# A minibinder for mitochondrial 5-demethoxyubiquinone hydroxylase

Target sequence: MSCAGVAAAPCLWRLRPGARRSLSAYGRRISVRFRSSGMTLDNINRAAVDRIIRVDHAGEYGANRIYAGQMAVLGRTSVGPVIQKMWDQEKDHLKKFNELMVTFRVRPTVLMPLWNVLGFALGAGTALLGKEGAMACTVAVEESIAHHYNNQIRTLMEEDPEKYEELLQLIKKFRDEELEHHDIGLDHDAELAPAYAVLKSIIQAGCRVAIYLSERL

Starting binder, 68 residues: YKKLLKIIAKISLILLVFIFKILLKIFKKIYKKKGGKEDKKEREEMMENFKEAFKENFEEQLEIAEAL

Co-folded model of the target and the binder:
């Protein structure tokens, strides 16, 4: 246990807008493709990319909180390792969008505190119905996210697939991984959940509202 | 922006506490119906896991409010 004894040592942040990009050298650079790609602040539709990164970050954050809620209830059960594996992959997705937010200077949605609470409540609440409830929640959410990613892919392909090649590849990869989570949920008895069709419909309507709000706030 | 975030964070914190109380009651009711002495230790471990996860969620809520 350590107390924060750093007295009066402020992290003074010096703003350097337009500072040269001096990291052009060879070697091991993290996220080199996005730093050296055609996607820079000067050559993209900044409003569209800002919107995509913000809403996708919100969606990955919400999914992360849902898995946290599921683990809170089912983590010590035999399905816990299955949920943990999916959660670890969602943590990687969220990490990537956090990096993109820094690179492209995108603010997170103001709704983050709400998604933290509602995601956890949804994950824990459906997990209280048993493994089947938790898996039904996963199926519903991952299907909605995959659909959302497909819409973004279609839009970017229609605008300029060469300009957005790296973003397209990332979104396609994440969409495919969300579909893997969807299939895992079906393999673990999601369809046996009480009132499965109704539960799925309600969750997906909520996802649609959450995506709509996160794109705009 | 920051004013709206603070309002949303405050409302969300109140909601979190309310939701925790509801979920904890449901969790206790469901796991009380599991019979047997061997299930008591398992129930205690699951209950502790739930409380720890909620604590982490509460800390996440505070970090969100502080970061912005």
């Amino acid at each position: 246990m350590s107390c924060a004894g750093v007295a009066a040592a402020p992290c003074l942040w010096r703003l350097r807008p337009g500072a040269r990009r001096s990291l052009s050298a060879y070697g091991r650079r993290i996220s080199v493709r996005f730093r050296s790609s055609g996607m820079t602040l000067d050559n993209i539709n900044r409003a569209a990319v800002d919107r995509i990164i913000r809403v996708d970050h919100a969606g990955e954050y919400g999914a992360n909180r849902i898995y946290a809620g599921q683990m809170a209830v089912l983590g010590r059960t035999s399905v816990g390792p299955v949920i943990q594996k999916m959660w670890d992959q969602e943590k990687d997705h969220l990490k990537k969008f956090n990096e993109l937010m820094v690179t492209f200077r995108v603010r997170p949605t103001v709704l983050m505190p709400l998604w933290n609470v509602l995601g956890f409540a949804l994950g824990a609440g459906t997990a209280l119905l048993g493994k089947e409830g938790a898996m039904a929640c996963t199926v519903a959410v991952e299907e909605s996210i995959a659909h959302h990613y497909n819409n973004q892919i279609r839009t970017l392909m229609e605008e300029d697939p060469e300009k957005y090649e790296e973003l397209l590849q990332l979104i396609k990869k994440f969409r495919d991984e969300e579909l893997e989570h969807h299939d895992i949920g079906l393999d673990h008895d999601a369809e046996l959940a009480p009132a499965y069709a109704v539960l799925k419909s309600i969750i997906q309507a909520g996802c649609r509202v959450a995506i709509y709000l996160s794109e705009r706030l | 922006y920051k004013k709206l975030l603070k309002i949303i964070a405050k409302i969300s914190l109140i909601l979190l506490v309310f939701i925790f109380k509801i979920l904890l009651k449901i969790f206790k009711k469901i796991y009380k119906k599991k019979g047997g002495k061997e299930d008591k230790k398992e129930r205690e471990e699951m209950m502790e896991n739930f409380k720890e996860a909620f604590k982490e969620n509460f800390e996440e809520q505070l970090e969100i409010a502080e970061a912005l």

The site on the hydroxylase was largely helical. Target residues V110, P113, V117, F120, A121 and L128 formed a hydrophobic strip, with A72 and V73 alongside and polar groups supplied by Y61, R65, R76 and N116. The binder laid its first helix along the strip and its second across A72, F120 and N116.

All structures and outcomes here were computed rather than measured, and real binding may differ. Each variant was compared with the parent sequence, meaning the best design up to that point.

## N49H

What N49H did to predicted binding was leave it about as it was. In the binder's second helix, N49 had hydrogen bonded to the target backbone at M71 and A72. Histidine kept the M71 bond and the packing against target R76, but only rested against A72, apparently an even trade. N49 was retained.

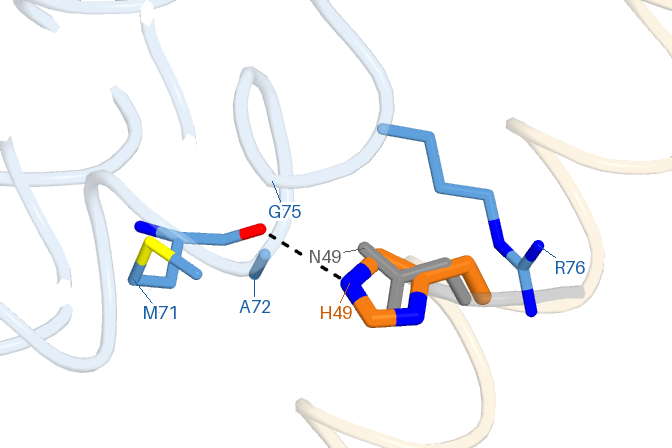
N49H, with the old side chain in gray, the new one in orange, and target M71, A72, G75 and R76 in blue. In every panel, a dashed line is a polar contact in that particular model; the discussion ignores those that don't recur across predictions.

## A9V

A9V left the binder's modelled hold on the target essentially unchanged. Valine met target P113 from the first helix, as alanine had, while binder L5 and L15 lost contact with target P113 and V117, respectively. The extra hydrophobic bulk brought no evident benefit and was not kept.

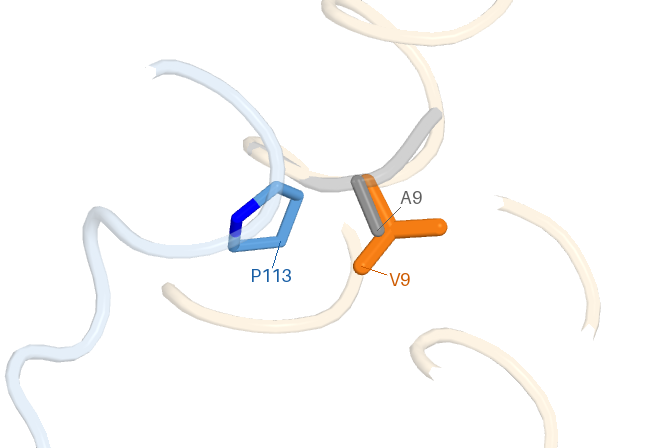
A9V beside target P113.

## Q61H

When Q61H was introduced into the parent sequence, predicted binding improved. Glutamine in the second helix had hydrogen bonded to target N116 and the backbone of P113, whereas histidine packed against both residues. Elsewhere, binder F54 reached target F120, and target R65 gained a hydrogen bond from N57 and a salt bridge with E60. The flat ring may have seated this helix better. Q61H was carried forward.

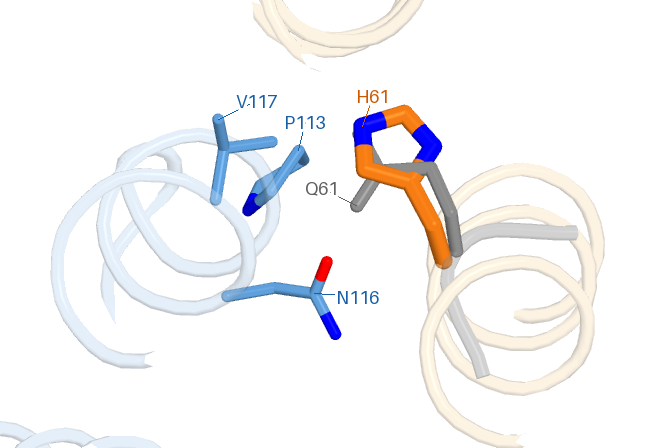
Q61H with target P113, N116 and V117.

## N57Q

The N57Q variant's predicted affinity decreased. Glutamine, one methylene longer, preserved this second-helix position's hydrogen bonds to target R65 and N116 and added a bond to the N116 backbone. However, binder A53 slipped off target F120, and E60 lost its Y61 packing and R65 salt bridge. The added length may have unsettled its neighbours in this sequence, and N57 stayed.

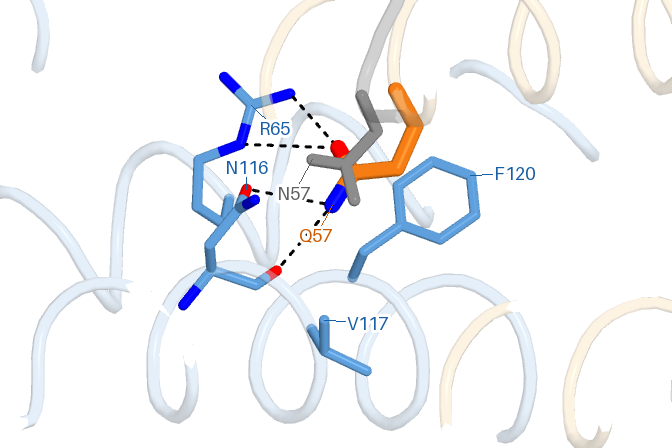
N57Q with target R65, N116, V117 and F120.

## F50Y

For F50Y, computed binding was far lower. Binder F50, in the second helix, had packed against target A72 and V73, while tyrosine only grazed A72 and F120. Binder F54 also lost F120. This nonpolar patch probably had no good place for a hydroxyl, which needs both room and a hydrogen bond partner. The replacement was dropped.

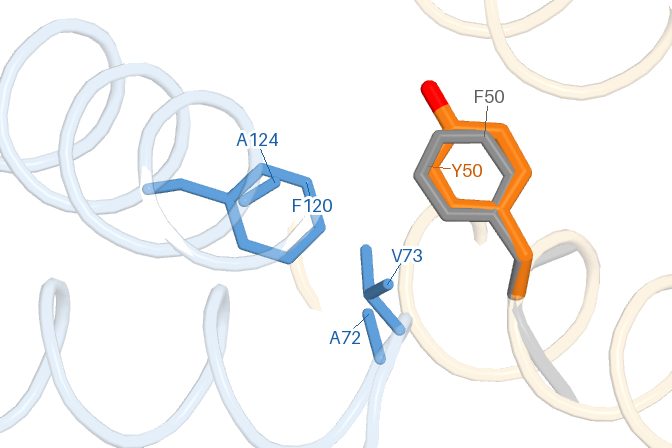
F50Y with target A72, V73, F120 and A124.

## I19V + L23M + F54I + E60D

The predicted effect of I19V + L23M + F54I + E60D was to weaken binding. In the first helix, the smaller V19 scarcely reached target A121, although M23 settled against A121 and A124. In the second, I54 still met target F120, and the shorter D60 kept the R65 salt bridge but lost Y61. No single replacement could be blamed, and none was kept.

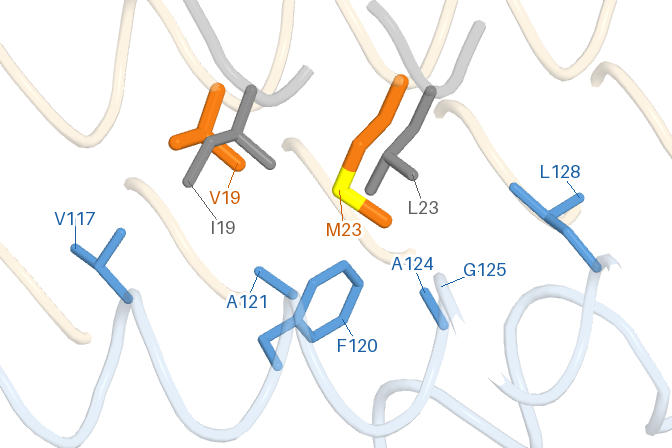
L23M and I19V with target V117, F120, A121, A124, G125 and L128.

## F50N

F50N left the modelled hold on the target far looser than the parent sequence's. The small, polar asparagine made only glancing contact with target A72 and V73, and binder F54 again came off target F120. Together with the tyrosine result, this suggested that the patch needed a large, wholly nonpolar side chain. F50 remained.

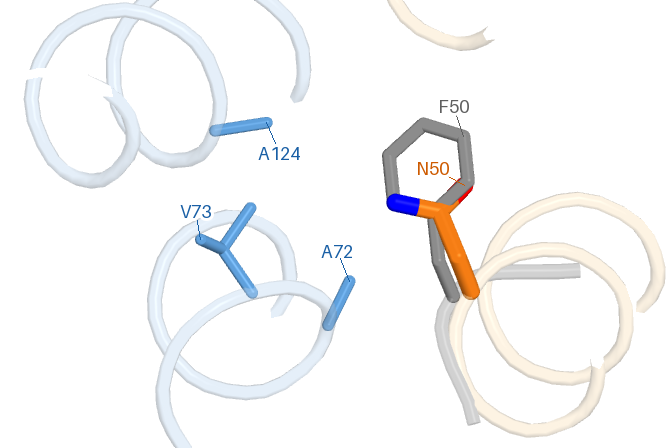
F50N with target A72, V73 and A124.

## E60R

When E60R was introduced, predicted binding held about steady. Binder E60 had formed a hydrogen bond with target Y61 and a salt bridge with R65. Arginine lay against both residues instead, bringing positive charges close together. Tolerance of this charge reversal suggested that the salt bridge was dispensable. The parent sequence kept E60.

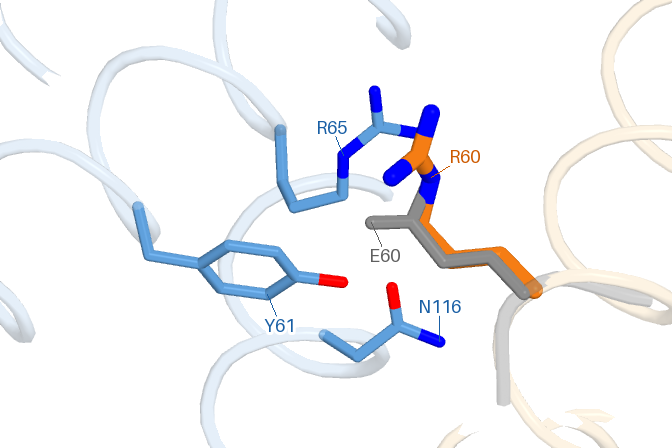
E60R with target Y61, R65 and N116.

## I8F + M46I + H61F + I64W

The I8F + M46I + H61F + I64W variant's computed affinity decreased. F8 met target V110 and L111, F61 spread onto M112, and W64 traded Y61 and P113 for P108, while I46 made no lasting contact. The binder shifted, and its N49 lost the bonds to the target backbone. The combined aromatic bulk may have displaced it. The set was discarded.

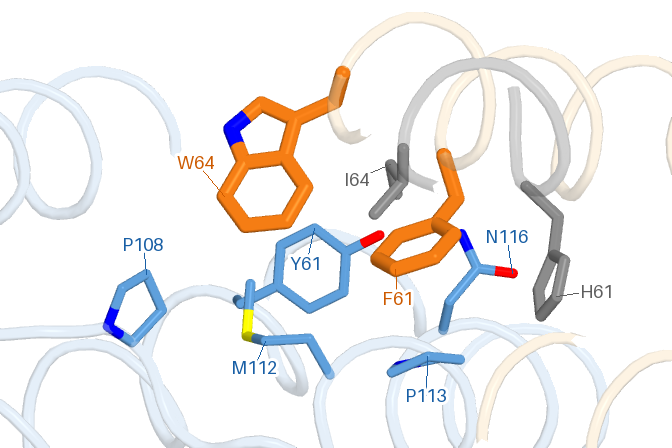
I64W and H61F, with the old binder laid onto the new pose, beside target Y61, P108, M112, P113 and N116.

## F50I + N57L + E60T + H61Q

For F50I + N57L + E60T + H61Q, predicted binding was far lower. The binder could not be placed reliably, so its new contacts were unknown. The replacements removed the ring facing target A72 and V73, changed the partners of R65, and reversed Q61H. Any of these could have contributed, and none was adopted.

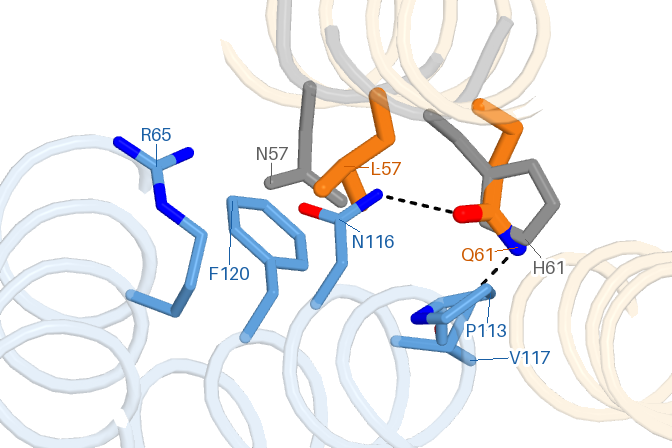
H61Q and N57L with target R65, P113, N116, V117 and F120.

## N49Q

What N49Q did to modelled binding was weaken it. Glutamine kept the bond to the target's M71 backbone and the contact with R76, but lost the A72 bond. Histidine had at least packed against A72, so staying in touch with that residue may be what mattered. N49 stayed.

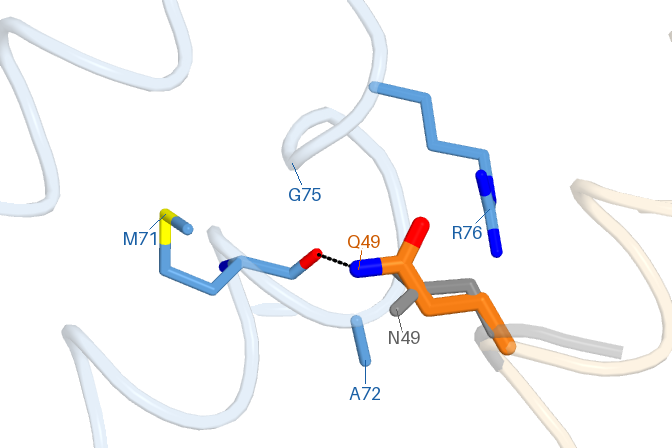
N49Q with target M71, A72, G75 and R76.

## H61Y

H61Y left the predicted hold about as it was. Tyrosine still lay against target P113 but gave up N116, and several first-helix contacts changed. Since histidine and tyrosine fared alike, a ring against the proline may have been the useful feature. H61 was retained.

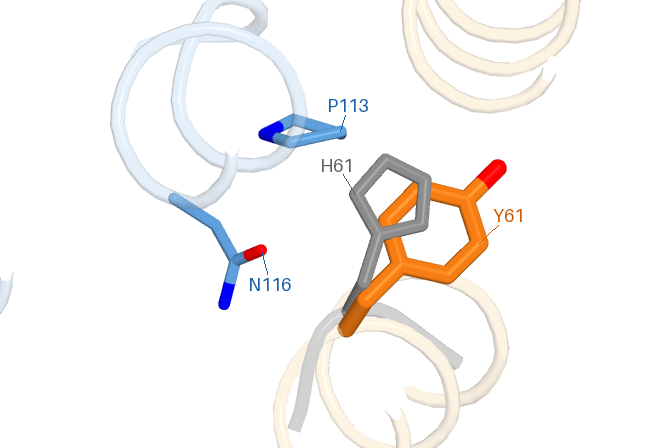
H61Y, with the old binder laid onto the new pose, beside target P113 and N116.

## L15I + I26Y + F50H + F54L

When L15I + I26Y + F50H + F54L entered the parent sequence, predicted binding declined sharply. The original side chains had covered target V117, L128, A72, V73 and F120, and no trustworthy arrangement emerged for their replacements. Earlier variants made the loss of F50 a plausible cause, though it was not isolated here. The set was dropped.

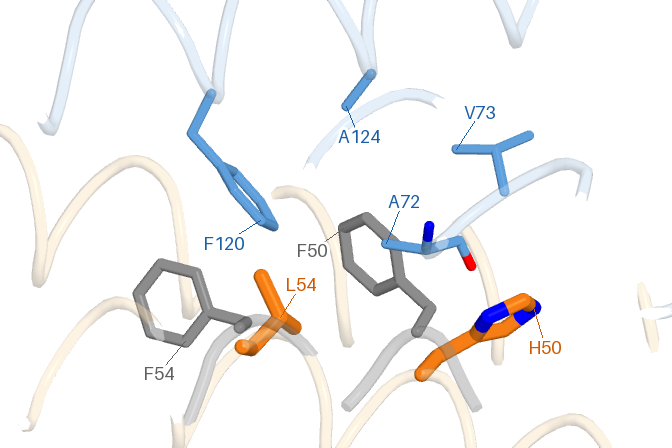
F50H and F54L with target A72, V73, F120 and A124.

## A9K

The A9K variant's predicted affinity increased. Alanine had touched target P113, whereas lysine found no stable partner, so its own contacts did not explain the gain. The effect may have been indirect: binder I8 reached target L111, L68 reached V110, and H61 bonded to the P113 backbone, although binder L4, L5 and S12 lost contacts. A9K was carried forward alongside Q61H.

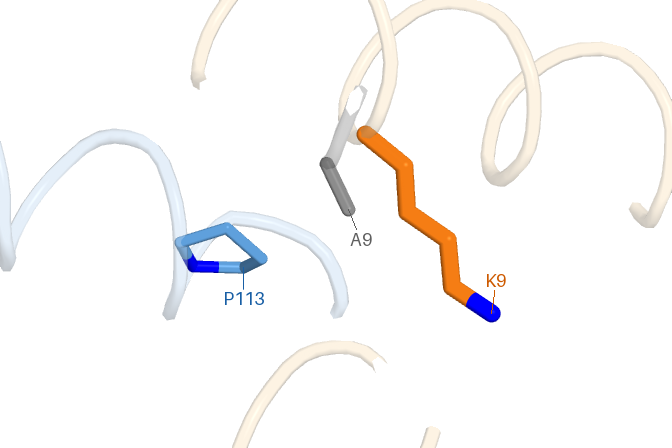
A9K beside target P113.

## N49Q + N57L + E60R + I64W

For N49Q + N57L + E60R + I64W, computed binding was far lower. Q49 lost the bond to target A72, L57 could not hydrogen bond to R65 or N116 through its side chain, and R60 put like charge near R65. W64 gained a bond to target Y61, but binder H61 lost its bonds to P113 and N116. The accumulated polar losses probably outweighed that gain, and nothing was kept.

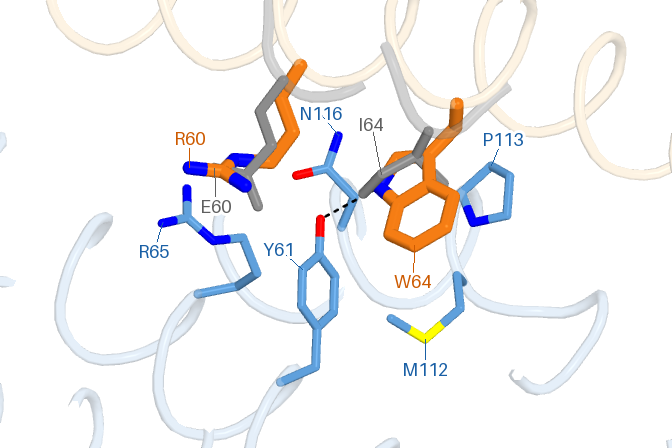
I64W and E60R with target Y61, R65, M112, P113 and N116.

## Y1P + I30R + N57Q + L68Q

The predicted effect of Y1P + I30R + N57Q + L68Q was to strengthen binding. At the binder's N terminus, P1 gave up contacts with target R107 and V110. R30 in the first helix exchanged packing against target L128 for a bond to its backbone, and the C-terminal Q68 bonded to the T109 backbone. Q57 still engaged target R65, N116 and F120, while binder E60 again lost its salt bridge.

N57Q alone had been unfavorable in an earlier parent sequence, so the new backbone bonds may have offset it, or its surroundings may have suited it better. No variant separated these possibilities, and all four replacements were kept.

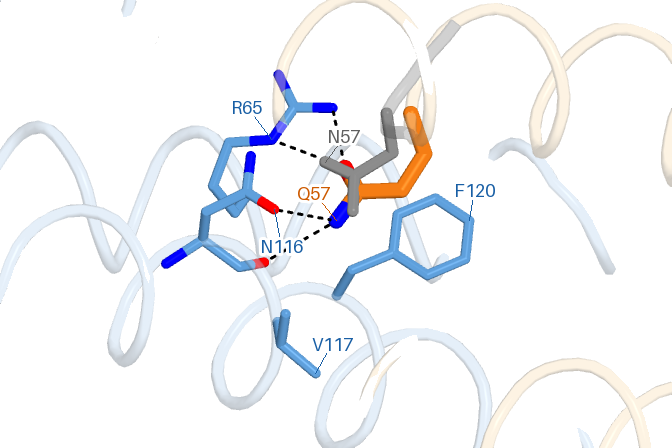
N57Q with target R65, N116, V117 and F120.

## Y1P + A9K + I30R + N57Q + Q61H + L68Q

The best design overall combined these replacements: PKKLLKIIKKISLILLVFIFKILLKIFKKRYKKKGGKEDKKEREEMMENFKEAFKEQFEEHLEIAEAQ

It was predicted to bind far better than the starting binder, with a confidently modelled interface.

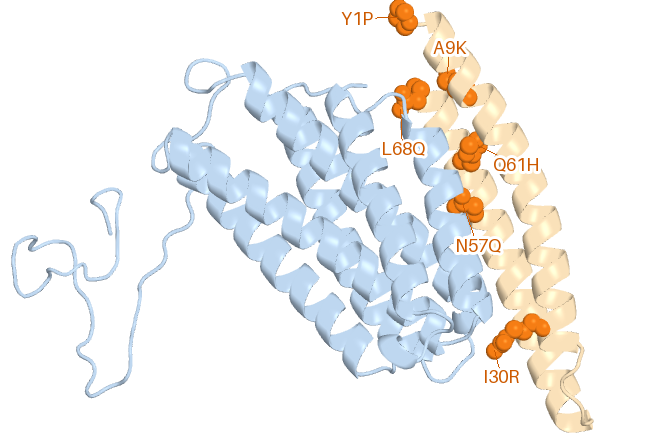
The whole final complex, with the target in pale blue, the binder in pale orange and side chains that differ from the start as orange spheres.

## What this target wants from a binder

The predictions most clearly favored phenylalanine at binder position 50, against target A72 and V73. They also favored asparagine or histidine at 49 beside the target's M71 and A72, and a histidine or tyrosine ring at 61 against P113. Every parent sequence had an amide at 57 bonding to target N116, although leucine there was tested only in combinations. Position 60 tolerated either charge.

Along the first helix, the best design kept hydrophobic L5, I8, L16, I19, I26 and F27 over the target strip from V110 to L128. Lysine was favored at binder position 9 without a steady contact of its own. Polar side chains reaching the target backbone from 30 and 68 were favored only as part of a set.

The predictions argued against a hydroxyl-bearing or small polar side chain at 50, glutamine at 49, adding several bulky aromatics around target V110 to P113 at once, and stripping several hydrogen bonds from the second helix together.